# Shaping a nanobody against a ParB domain

A tyrosine sits on a helix of our target, the ParB N-terminal domain-containing protein from an uncultured Roseobacter species, with greasy side chains and glutamates nearby. The binder is a nanobody. Every structure and mutation effect here is computed, not measured.

Target: MQVDFMPLKEKFTIADVRIPLKRKKTLDPAKVEDIAYDILENGQTTPIRLRTEKGGGYILVEGYHRLEALRAIGENEVKGYLVHAQLH

Starting nanobody: EVQLAESGGGLVEPGGSLRLSCAASGRTRGIYIMGWGRQAPGKQRELVATITRSGNTNYVDSVKGRFTISRDNAKNTVYLQMNSLKPEDTAVYYCNAGRFISPVLNEESWGQGTQVTVSS

Predicted structure:
Amino acid sequence: MQVDFMPLKEKFTIADVRIPLKRKKTLDPAKVEDIAYDILENGQTTPIRLRTEKGGGYILVEGYHRLEALRAIGENEVKGYLVHAQLH
Amino acid sequence: EVQLAESGGGLVEPGGSLRLSCAASGRTRGIYIMGWGRQAPGKQRELVATITRSGNTNYVDSVKGRFTISRDNAKNTVYLQMNSLKPEDTAVYYCNAGRFISPVLNEESWGQGTQVTVSS
């Protein structure tokens, strides 16, 4: 997958990020817990990956457990990259 | 067991300022949000301001532009700078903390409170 030039990291509102139903089925609560404690100790060190959605908003491409960990510890923003999924 | 110790309350004239502080101690690992609530006589406790570990803030509308919440994560301490105080701000102010246990369980703690009185 080739990514066009974008700002390296941006902040996004978590509520604006849609999670595909297939991805939601992969949620592992133990993984969320481990990541939540890591974020509380070290901050978010790995941005998630998103793409824009026709009609507005964003779709999660990668980093579901990081997103849910941030949500679980009361954060409303997430660091991420905008990517283009021009290649399937 | 999180213990929350508030300070900085007092008597102040309308238009005046106060700075509240709250230090958390005890089982502080996992604290992800801190904040302040207040309760005036004969009224229900209301949330005033919160701040997450990353610094995201929320305020009740009645204090926006007048109150500023901040925190020192290293000291597990939260502050409330209260400017342009009005008589309707008179209340006991309580420190509040949320501690992450798991994705489905959080612990909420409240302090003992500090009195703020805004009076001529």

Numbering is sequential along each chain, with no antibody scheme. Each round mutates the nanobody's baseline, the best design so far.

## Round 1: arginine 29 to threonine, glycine 30 to aspartate

Predicted engagement of the target wanes sharply. In the CDR1 loop, Arg29 lies against target Tyr37 and forms a salt bridge with target Glu41. The variant has no reliable pose, perhaps because it trades positive charge for negative near that glutamate. The baseline stays.

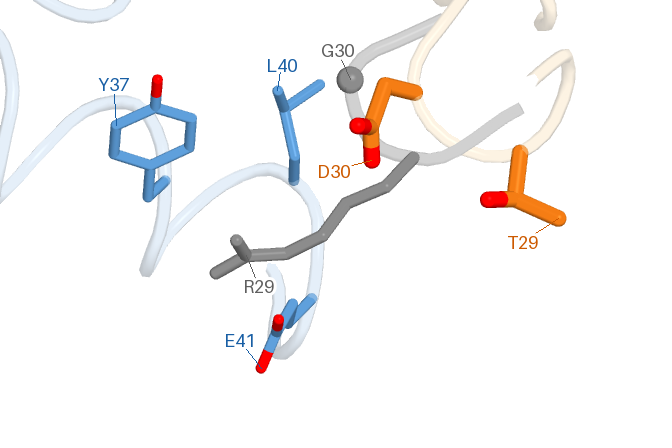
Arginine 29 to threonine and glycine 30 to aspartate near target Tyr37, Leu40 and Glu41, with old side chains gray, new ones orange and the target blue. In every panel, a dashed line is a polar contact in that particular model; the text counts only contacts that most of the models share.

## Round 2: threonine 52 to aspartate, serine 102 to asparagine, proline 103 to lysine

The outcome is a large decline in modelled binding, with no convincing placement. Thr52 in CDR2 hydrogen-bonds to target Glu75, which aspartate could repel. In CDR3, Ser102 grazes target Glu33, while Pro103 rests on target Pro29, Val32 and Glu33. The baseline stays.

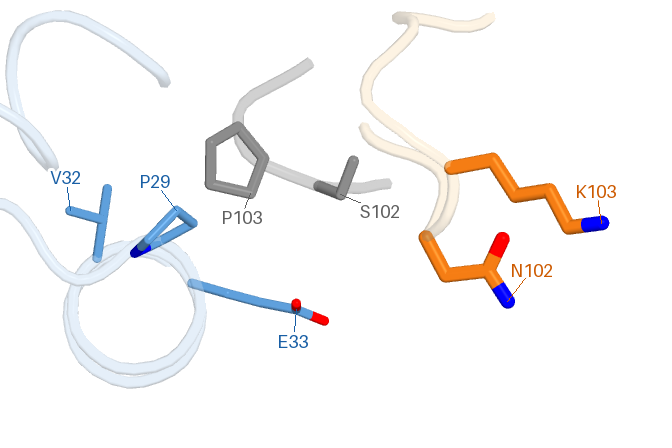
Proline 103 to lysine and serine 102 to asparagine, overlaid on the earlier pose by target Pro29, Val32 and Glu33.

## Round 3: arginine 29 to asparagine, serine 54 to lysine

Expected binding drops steeply, and the pose becomes uncertain. Asparagine cannot form Arg29's salt bridge. Ser54 in CDR2 bonds to target Glu75 through backbone and side chain, and lysine may be too long here despite its complementary charge. Neither is kept.

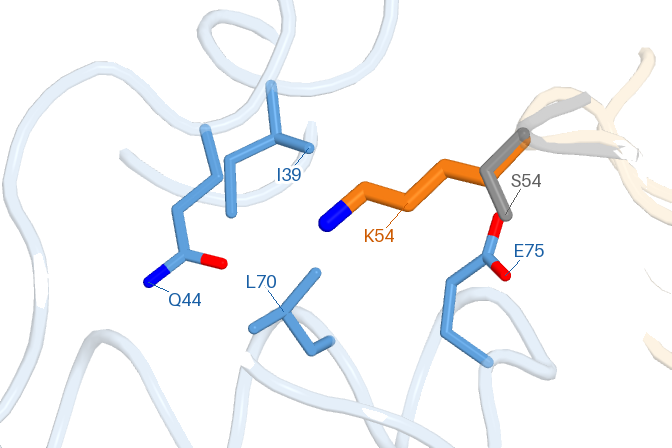
Serine 54 to lysine, overlaid on the earlier pose near target Leu70 and Glu75.

## Round 4: tyrosine 32 to isoleucine, asparagine 56 to arginine, phenylalanine 100 to isoleucine

Calculations indicate that this trio strongly disfavors the complex, leaving no dependable pose. Tyr32 covers target Ile73 and Gly74, and Asn56 bonds to target Glu75 and Asn76. Phe100 spans target Glu33, Ala36, Tyr37, Ala72 and Ile73, a patch isoleucine may underfill. The baseline stays.

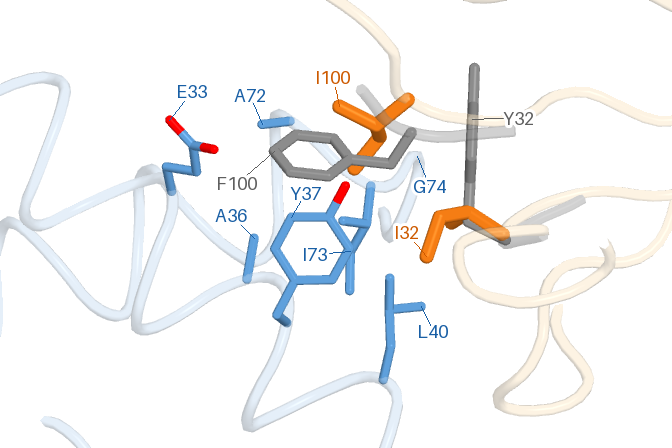
Phenylalanine 100 and tyrosine 32 to isoleucine, overlaid on the earlier pose by target Tyr37 and Ile73.

## Round 5: tyrosine 32 to alanine, arginine 53 to tyrosine

Predicted affinity moves upward. Ala32 still touches target Ile73, while the binder's Ile33 takes over target Gly74. Like arginine, Tyr53 leans on target Leu40 and bonds to its backbone, and it adds a backbone hydrogen bond to target Glu75. The loops may seat more closely, and the pair joins the baseline.

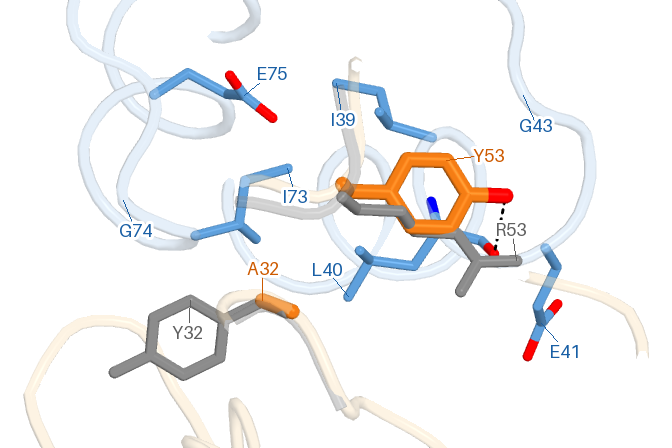
Arginine 53 to tyrosine and tyrosine 32 to alanine near target Leu40, Ile73 and Glu75.

## Round 6: glycine 30 to tyrosine, phenylalanine 100 to tyrosine

Modelled affinity declines heavily, with no trustworthy pose. Gly30 skims target Tyr37 and Leu40, where a ring may not fit. Tyr100 would bring a hydroxyl into a largely nonpolar patch. Both are dropped.

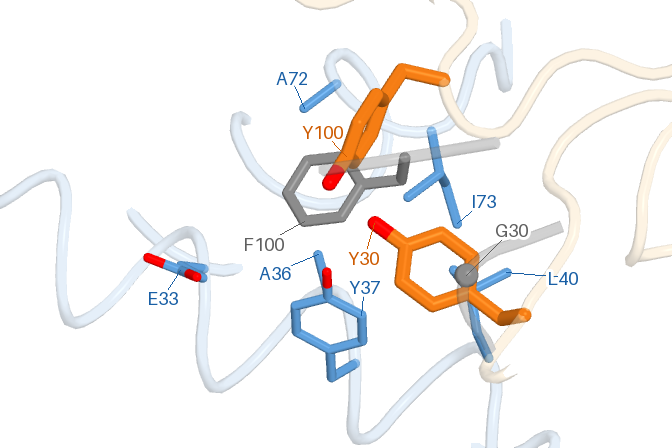
Phenylalanine 100 and glycine 30 to tyrosine, overlaid on the earlier pose by target Tyr37, Leu40 and Ile73.

## Round 7: isoleucine 33 to leucine, serine 54 to aspartate

Computed engagement weakens dramatically, and no clear pose emerges. Leucine changes the branching of Ile33, which rests on target Gly74. Asp54 would face target Glu75, making repulsion plausible. The baseline stays.

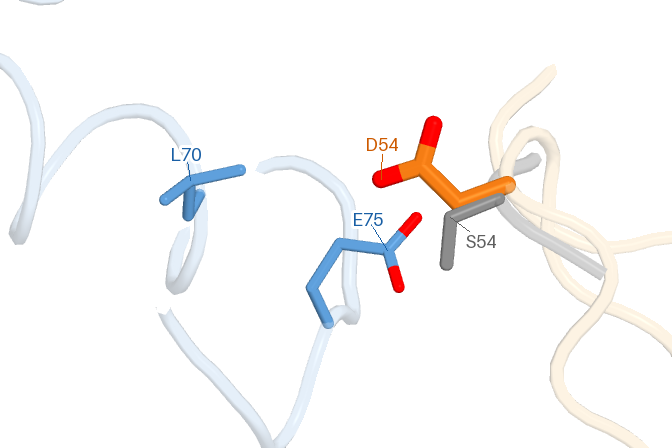
Serine 54 to aspartate, overlaid on the earlier pose near target Leu70 and Glu75.

## Round 8: serine 54 to isoleucine, phenylalanine 100 to tyrosine

The result is a major fall in predicted binding, without a settled pose. Isoleucine adds bulk where Ser54 meets target Glu75, and Tyr100 again adds polarity to the ring. Either could be responsible, and neither is kept.

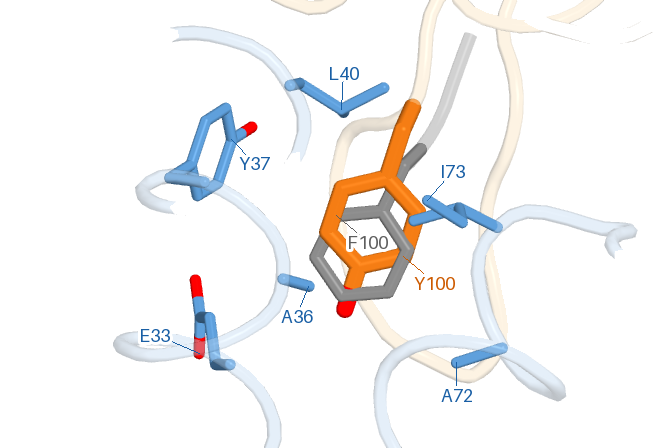
Phenylalanine 100 to tyrosine among target Ala36, Tyr37, Leu40 and Ile73.

## Round 9: threonine 52 to serine, phenylalanine 100 to valine, isoleucine 101 to valine

Expected binding plunges, and the placement is unreliable. Serine retains the hydroxyl Thr52 offers target Glu75, and Ile101 bonds to target Tyr37 through backbone, which valine shares. That makes the lost Phe100 ring the likeliest cause. The baseline stays.

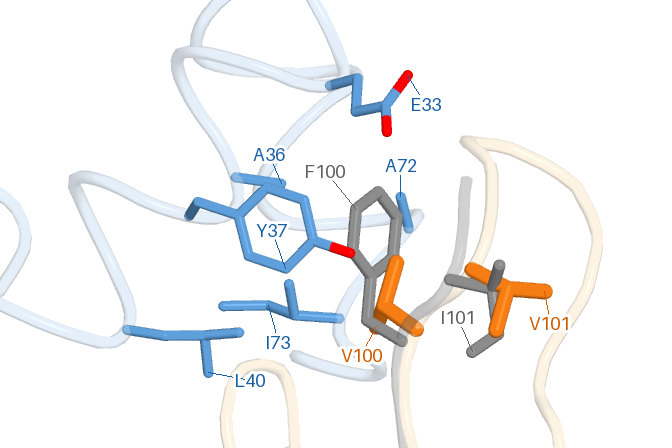
Phenylalanine 100 and isoleucine 101 to valine near target Tyr37 and Ile73.

## Round 10: isoleucine 101 to leucine, valine 104 to glycine

Calculations indicate that these CDR3 mutations favor the complex. Leu101 keeps the backbone bond to target Tyr37, and position 104 has no lasting target contact before or after. The contacts do not explain the gain. Both enter the baseline.

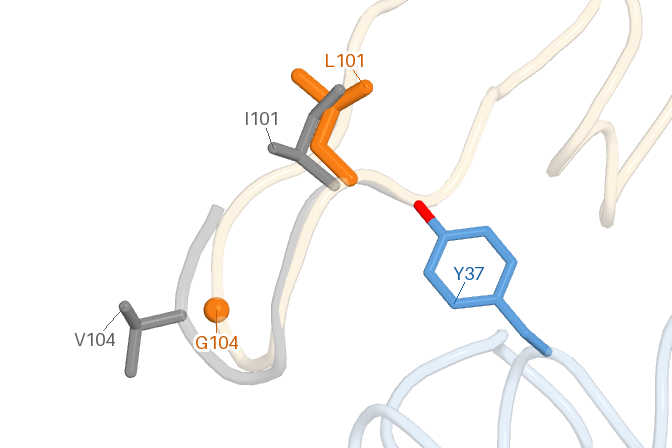
Isoleucine 101 to leucine and valine 104 to glycine, with target Tyr37.

## Round 11: glycine 98 to lysine, serine 102 to arginine, asparagine 106 to phenylalanine

Modelled affinity rises. Asn106 only brushes target Ala72, whereas Phe106 sits against target Ile73, and the binder's Phe100 now reaches target Leu40. Lys98 makes no steady contact, and Arg102, like serine, just grazes target Glu33. Extra nonpolar packing may help, as may positive charge near this acidic site. All three carry forward.

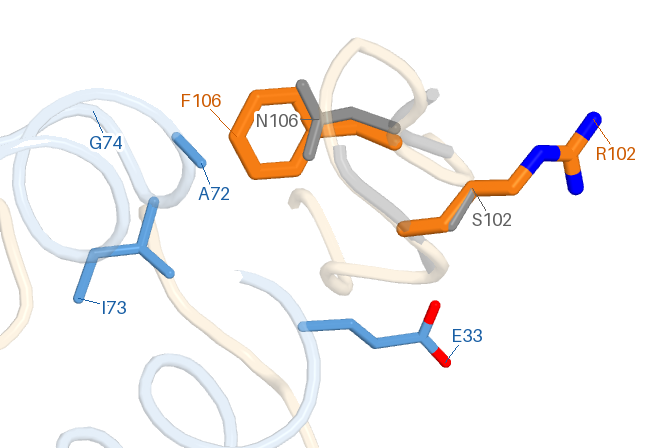
Asparagine 106 to phenylalanine and serine 102 to arginine near target Glu33, Ala72 and Ile73.

## Round 12: threonine 57 to alanine, leucine 101 to isoleucine

Predicted affinity holds about steady. Position 57 stays off the interface, and the backbone bond from 101 to target Tyr37 survives, so either isomer seems to serve. The baseline stays.

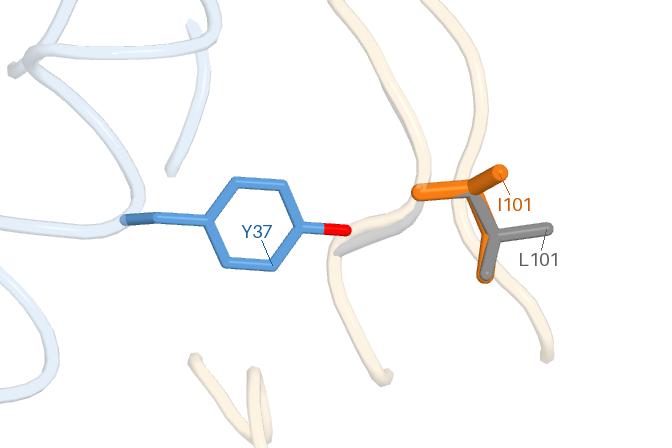
Leucine 101 to isoleucine beside target Tyr37.

## Round 13: serine 54 to glycine, proline 103 to isoleucine

Computed engagement persists essentially unchanged. Gly54 loses the side-chain bond to target Glu75 but keeps the backbone one. Ile103 retains proline's contacts with target Val32 and Glu33, adding target Pro29 and a backbone bond to Glu33. These effects may cancel or simply be small. Neither mutation is adopted.

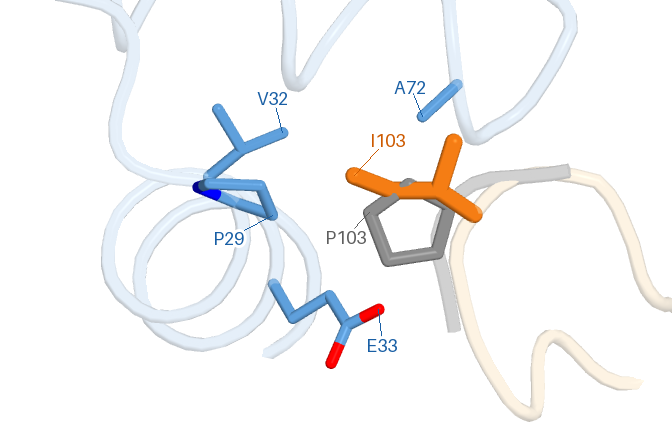
Proline 103 to isoleucine against target Pro29, Val32 and Glu33.

## Round 14: arginine 29 to lysine, serine 54 to glycine, asparagine 56 to arginine

The outcome is a decline in predicted binding. Lys29 loses target Tyr37 and only skims Glu41, Gly54 again keeps just its backbone bond, and Arg56 preserves the bond to target Asn76 while adding packing.

Elsewhere, Tyr53 swaps its bond to target Glu75 for one to Glu41's backbone, Ala32 leaves target Ile73, and Phe100 leaves target Glu33. The fit appears to loosen, and the baseline stays.

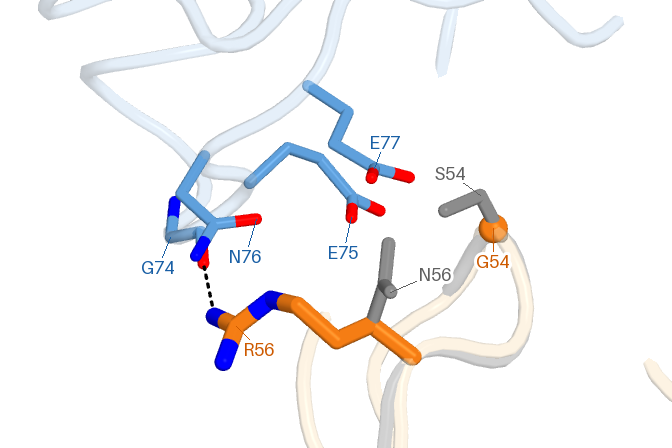
Asparagine 56 to arginine and serine 54 to glycine near target Glu75 and Asn76.

## Round 15: glycine 30 to alanine, alanine 32 to methionine

Expected binding falls a long way, leaving no credible pose. Ala32 nestles against target Leu40 and Ile73, but bulk alone is a doubtful explanation, since tyrosine fits there in the starting design. Gly30 may instead allow a backbone shape that other residues resist. Both mutations are dropped.

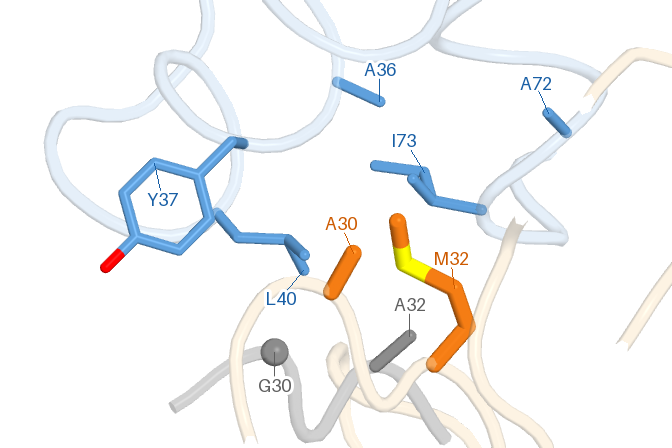
Alanine 32 to methionine and glycine 30 to alanine near target Tyr37, Leu40 and Ile73.

## Round 16: tyrosine 53 to arginine, serine 54 to glycine

Calculations indicate a roughly neutral effect on the complex. Arg53 reproduces tyrosine's contacts with target Leu40 and Glu75, and Gly54 keeps its backbone bond. Arg29's salt bridge to target Glu41 disappears, suggesting it is dispensable here. The baseline stays.

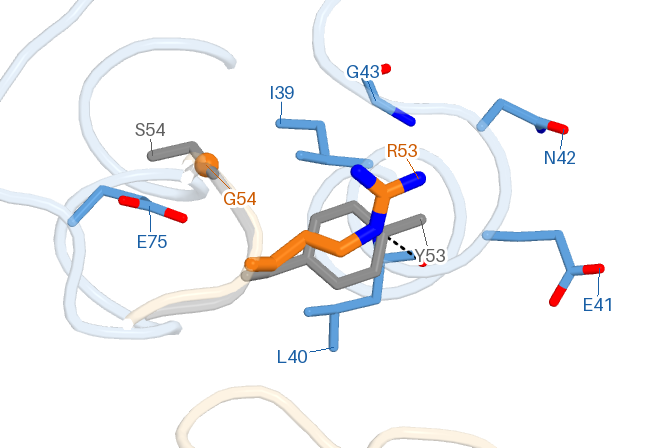
Tyrosine 53 to arginine and serine 54 to glycine near target Leu40, Glu41 and Glu75.

## What this target wants

The best design comes from round 11 and also carries the mutations of rounds 5 and 10. Its modelled interface is confident, and its predicted binding is far better than the start's.

Final nanobody: EVQLAESGGGLVEPGGSLRLSCAASGRTRGIAIMGWGRQAPGKQRELVATITYSGNTNYVDSVKGRFTISRDNAKNTVYLQMNSLKPEDTAVYYCNAKRFLRPGLFEESWGQGTQVTVSS

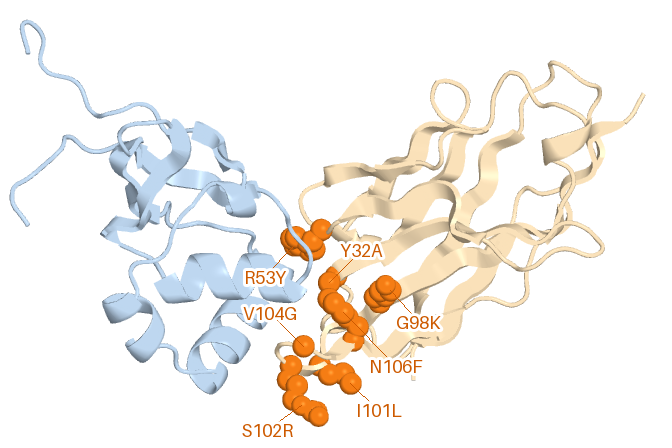
The final complex, target pale blue and binder pale orange, with side chains that differ from the start as orange spheres.

The predictions favor nonpolar cover for target Ala36, Tyr37, Leu40, Ala72 and Ile73, supplied by the binder's Phe100 with Ala32 and Phe106 alongside. Binder positions 100 and 101 bond to target Tyr37 through backbone, and Arg29 lies against it. Leucine or isoleucine suits 101, and proline or isoleucine suits 103.

Around target Glu75 and Asn76, they favor the binder's small hydrogen-bonding Thr52, Ser54 and Asn56, with glycine tolerated at 54. Tyrosine or arginine at 53 can cover target Leu40.

They argue against replacing the binder's Gly30, Phe100 or Arg29, putting acids beside target Glu75, or adding bulk at binder position 54. Every mutation arrives in company, however, so each preference remains an inference.